# Tuning a nanobody against a DUF3168 domain-containing protein

The target is a DUF3168 domain-containing protein: MKIKDIRAALTALVREIAPRAPVVKTDARKPVPRPSFRIDVLPVGGGAACGGAREREVDVDIWYYPKDTDHPRDECDAVADKLLAALDGGFEAGGIWLPLDEDASCDTSQDVLACQFSVSWVETAAEEGEPMEELIYNGEELTT

The starting nanobody, numbered sequentially rather than by an antibody scheme: EVQLVESGGGLVQAGGSLRLSCVASGIIDDDGELAWYRQPPGNERDWVATISLSVTIYADSVKGRFTVSRDNAKNTLYLQMNSLEPEDTATYYCWDSWNIIWGQGTLVTVSS

Here is the predicted structure of the unmutated complex.
């Protein structure tokens, strides 16, 4: 599981909610297009590592910048309802189902949508790219 | 700084096909979205199609007729437009979501 897998899954999720709203990178030098989403995926410090397993956690911020700048809150409330429904029970990223650590928190009072949540998972050292079905033993240490 | 240049627009009869190209003059991030938009005469710019690592999606009005594709080795975004209709007449723009940069546009005119 990589951070970009989580970002890619959330990109697909928000594009299903509002297909006309691109997902943009944060750039303070340029005005944000409207409508648009911004998705920030922030790793939280390392989890405990033991015997090839470790806990991973990321904090997620999803921003929605509405098209309607005169009455933005109604538009943001509608997107928040859809986003909360889409996140209900979690989402799949990198082949792993990720339930939310707690319910997402959405705020529309600032004329933009700001939704925040966290997800956590456990990884093993053999998670990615390992052929675990069968190994041909050739005088070396056994693996399974 | 990335710059986007569209080409391949022109005059075409209804039912015809065109392929648009968008060449980037800099590095385009793999994680970003690249998109086509269009602006019909006298109307707002409207979304057409988006491609990224995770999605390839189309506006309902172009599904089944248009295909977006990307050649990362050439830094080029393509839009294959088939079964063109007069309502497809517009200036077509390439867009990079990561850098928030627009191309200058290429005009497509579809005649009856």

Nothing here has been tested at the bench; all structures and effects on binding are a model's predictions.

## CDR3 and the target's V23 to K25 stretch

The first candidate makes the CDR3 change I100F, and the predicted effect is negative. I100 rests against the target's V24, while with phenylalanine the model cannot place the binder reliably. The ring may be too bulky for this small hydrophobic contact, so I100 stays.

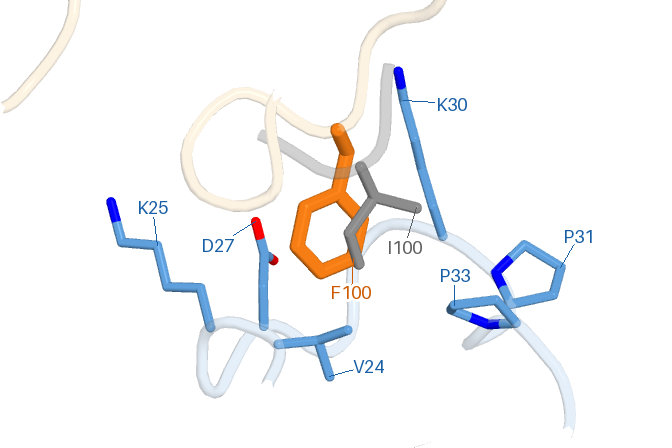
I100F near target V24, K30 and P33, with the old side chain in gray, the new one in orange and target residues in blue. These views use one predicted model apiece and draw its polar contacts as dashes; the text goes by what most predictions agree on, which may be fewer bonds.

With W98V, also in CDR3, the nanobody is less likely to bind, by the model. W98 lies along the target's K25, and the valine version yields no dependable complex. An aromatic face can cover the hydrocarbon part of a lysine, which short valine probably does poorly.

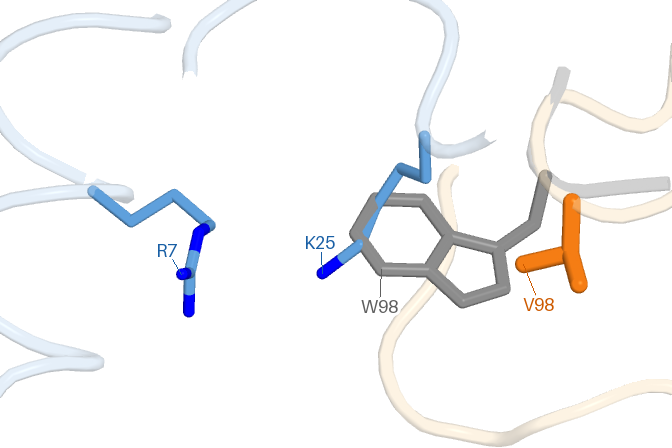
W98V, shown with target R7 and K25.

The next candidate combines S97G and I100A in the same loop and is superior by the score. S97 hydrogen bonds to the backbone of target V23, whereas G97 pairs backbone to backbone with target K25. A100 still touches target V24.

Elsewhere, binder Y37 gains contacts with target R15 and P22, and binder E44 with target R20, while the binder's E33 and T50 lose hydrogen bonds. Smaller side chains may let CDR3 settle closer, but neither change can be credited alone. Both enter the working design.

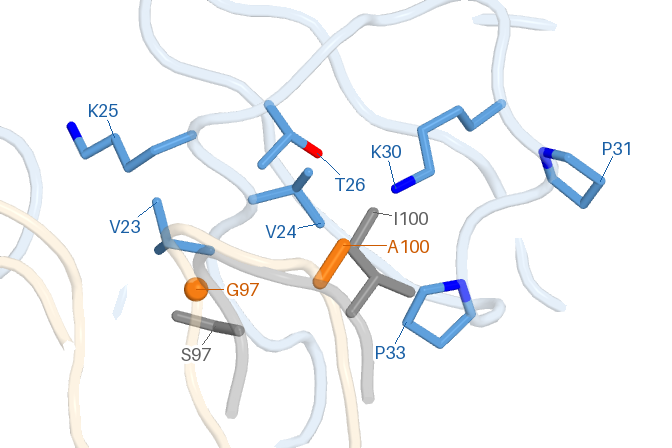
S97G and I100A beside target V23, V24 and K25.

On that background comes W98Y, and the modelled interaction gets much stronger. Tyrosine leans on target K25 just as tryptophan does. The new contacts are in CDR1: binder D29 forms a salt bridge to that lysine, and binder E33 touches target T11 and regains its hydrogen bond to the target's V23 backbone. Given the valine result, a plausible reading is that a ring is useful here and a smaller ring leaves CDR1 more room. Y98 is carried forward.

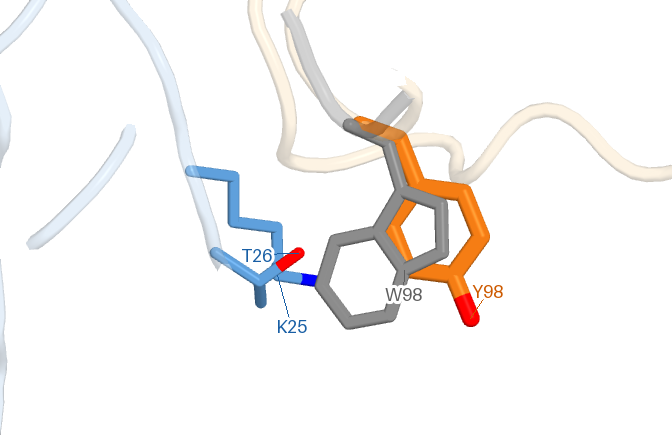
W98Y with target K25 and T26, the old binder overlaid on the new pose.

## Acidic CDR1 and the neighbouring CDR3

G32E, in CDR1, proves far inferior by the score. G32 only grazes target K25, and the glutamate version has no trustworthy placement. An acid near a lysine looks attractive, but glycine may be needed for its small size or the backbone angles it allows. The working design keeps G32.

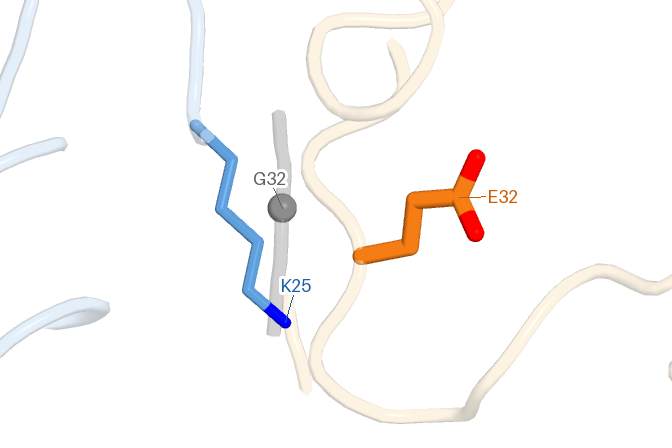
G32E near target K25, the variant overlaid on the earlier design's pose.

For the CDR1 pair D31Q and E33D, the predicted effect is strongly negative. In the working design, D31 forms salt bridges with target R7 and K25, and E33 pairs with target R15. The candidate removes one charge and shortens the reach of the other, and its position on the target becomes uncertain. Either change could be responsible, and neither is kept.

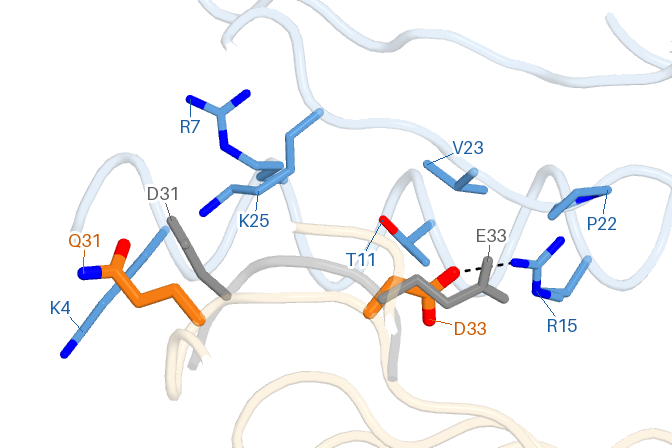
D31Q and E33D among target K4, R7, R15, V23 and K25.

Over in CDR3, N99G leaves the binder much less likely to bind, by the model. N99 hydrogen bonds to target K30 through its own backbone. Glycine could do the same, so that contact does not explain why the model finds no convincing complex. Extra flexibility so close to binder G97 is one possibility.

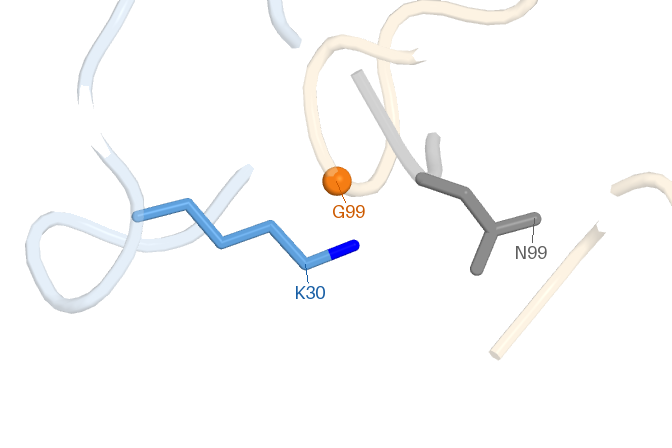
N99G near target K30, the variant superimposed on the earlier design's pose.

When E33D is tried alone, the modelled interaction gets much weaker. Aspartate keeps the salt bridge with target R15, along with the hydrogen bond and packing at target V23, but no longer reaches target T11. Binder D30 also loses target K4, and binder Y98 loses target K25.

The charge is the same, which points to length: holding those polar contacts with one methylene fewer may pull the loops out of position. E33 stays.

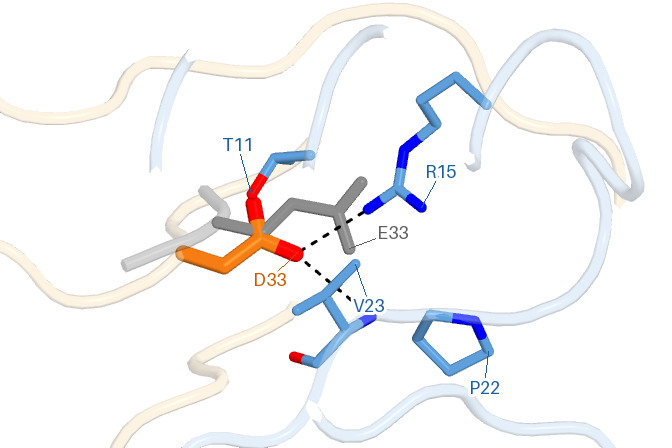
E33D with target T11, R15, P22 and V23.

The CDR1 change D29N is inferior by the score. D29 forms a salt bridge with target K25, while asparagine, similar in shape but neutral, finds no lasting partner. The link from binder D30 to target K4 goes too, as does some packing at target A8 and V24. Here the charge itself seems to matter, and the aspartate remains.

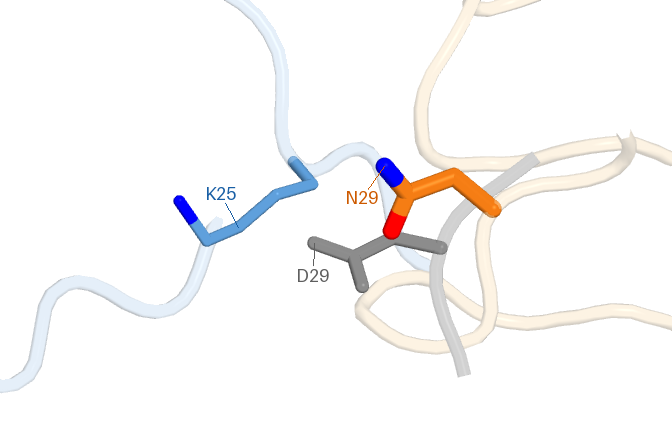
D29N beside target K25.

## CDR2 along the target helix

Moving to CDR2, I57S has a positive predicted effect. Isoleucine sits against A12 and R15 on the target's helix, and serine hardly reaches either. Meanwhile binder L53 picks up target A8, and binder D29 adds packing against target K25 as Y98 gives it up. A small residue at 57 perhaps lets the rest of the binder seat better. S57 joins the working design.

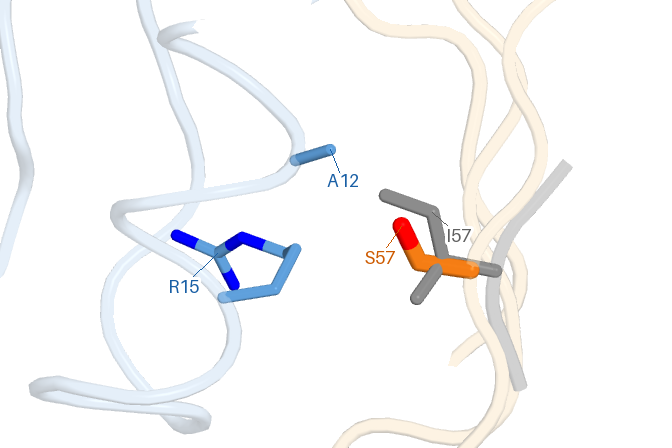
I57S facing target A12 and R15.

At the same position, S57Q makes the design less likely to bind, by the model. Glutamine restores the packing on target A12 and R15 and adds hydrogen bonds to the target's E16 and A12 backbone. Binder Y98 returns to target K25, while binder V55 loses target A8.

These richer contacts do not explain the result. The cost of ordering and desolvating a long polar side chain might, and serine has now come out ahead of both larger residues, so it stays.

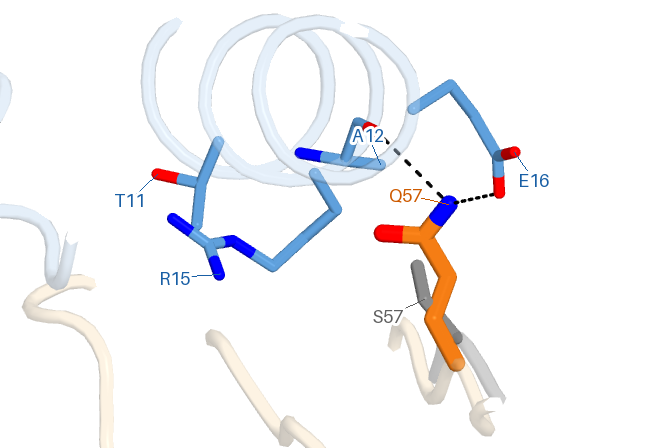
S57Q with target T11, A12, R15 and E16.

With S52L, also in CDR2, the modelled interaction weakens sharply. Serine and leucine both touch target A8 and T11, but the neighbours shift: binder T50 comes off target R15, and binder L53 off target D5. Leucine may act as a wedge between the loop and the helix. The working design retains S52.

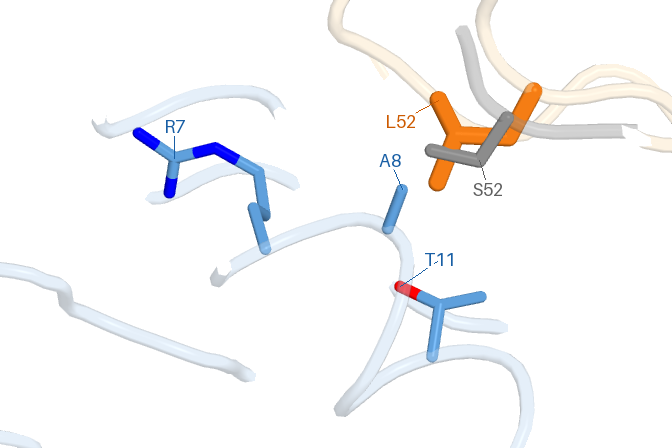
S52L next to target R7, A8 and T11.

## CDR3 together with the other loops

Pairing E33D in CDR1 with G97S in CDR3 gives a candidate that is far inferior by the score. D33 holds only the salt bridge to target R15, losing target T11 and V23. S97 preserves the backbone hydrogen bond to target K25, but CDR1 sheds contacts with target K4, R7 and K25. Since E33D is costly alone, this says little about the serine.

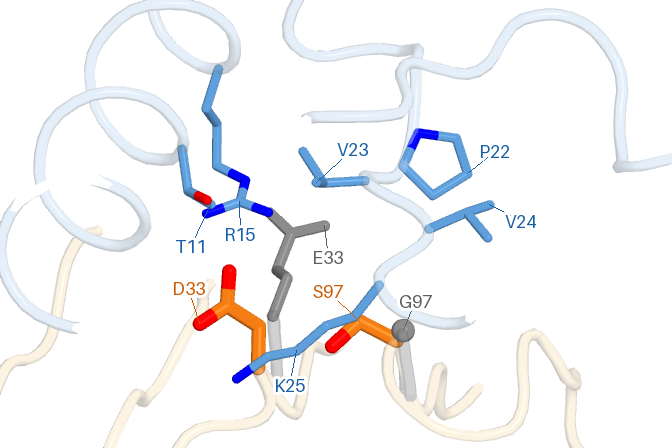
E33D and G97S with target T11, R15, V23 and K25.

Another candidate joins E33D to the CDR3 change W95Y, and the predicted effect is again strongly negative. W95 spreads over target P22, V23, V24 and P33 and hydrogen bonds to the V23 backbone. The variant gives no reliable arrangement to compare. Tyrosine might cover that hydrophobic patch less fully, but E33D could account for the loss by itself.

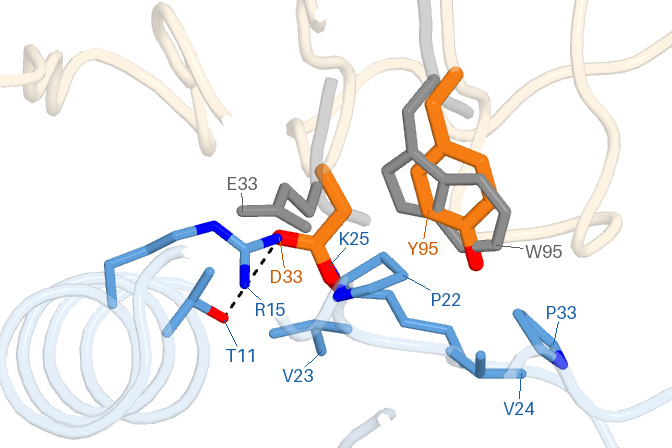
E33D and W95Y amid target R15, P22, V23, V24 and P33.

Making L53I in CDR2 together with G97A in CDR3 renders binding far less likely, by the model. L53 lies against target K4, D5 and A8, and G97 meets the backbone of target K25. After the changes, the model cannot settle on a complex. Isoleucine's branching near the backbone may fit the helix poorly, or alanine's methyl may crowd CDR3; the two cannot be separated. The working design is unchanged.

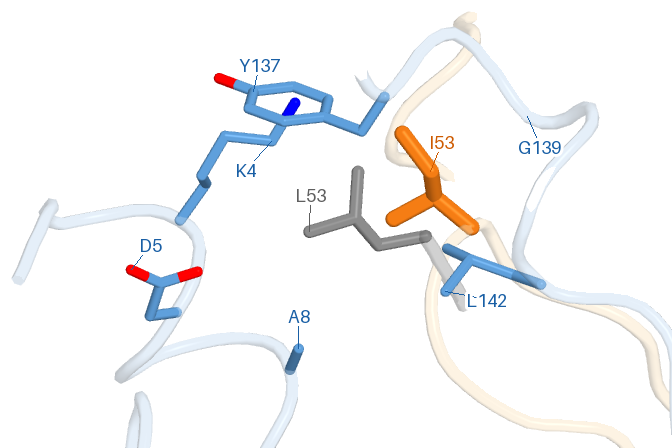
L53I with target K4, D5 and A8.

## The interface as a whole

The best design carries I57S, S97G, W98Y and I100A. It is far superior to the start by the score, and the model is confident in its interface.

Its sequence: EVQLVESGGGLVQAGGSLRLSCVASGIIDDDGELAWYRQPPGNERDWVATISLSVTSYADSVKGRFTVSRDNAKNTLYLQMNSLEPEDTATYYCWDGYNAIWGQGTLVTVSS

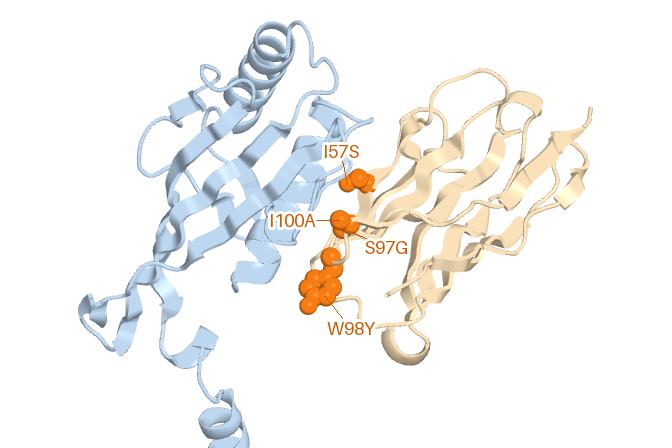
The whole final complex, with the target in pale blue, the binder in pale orange and side chains that differ from the start as orange spheres.

Against this target, the predictions favor acids facing the basic residues. The binder's D29, D30 and D31 engage the target's K4, R7 and K25 cluster, and binder E33 needs glutamate's length to span target T11, R15 and V23. In the framework, which no candidate alters, E44 and D46 meet target R20, with E44 also reaching target K67.

The target's loop from P19 to V24 is covered by binder aromatics: Y37, W47, W95 and W102. At binder position 98, the model prefers tyrosine among the residues tried, though in the final complex its contact is a backbone hydrogen bond to target T26. Small residues are favored at several other binder positions: glycine at 32, serine at 52 and 57, and G97 with A100 as a pair.

The predictions argue against neutralizing the binder's D29, shortening E33, putting glycine at 99, or adding bulk at 32, 52, 57 or 100, even where a larger side chain offers more contacts.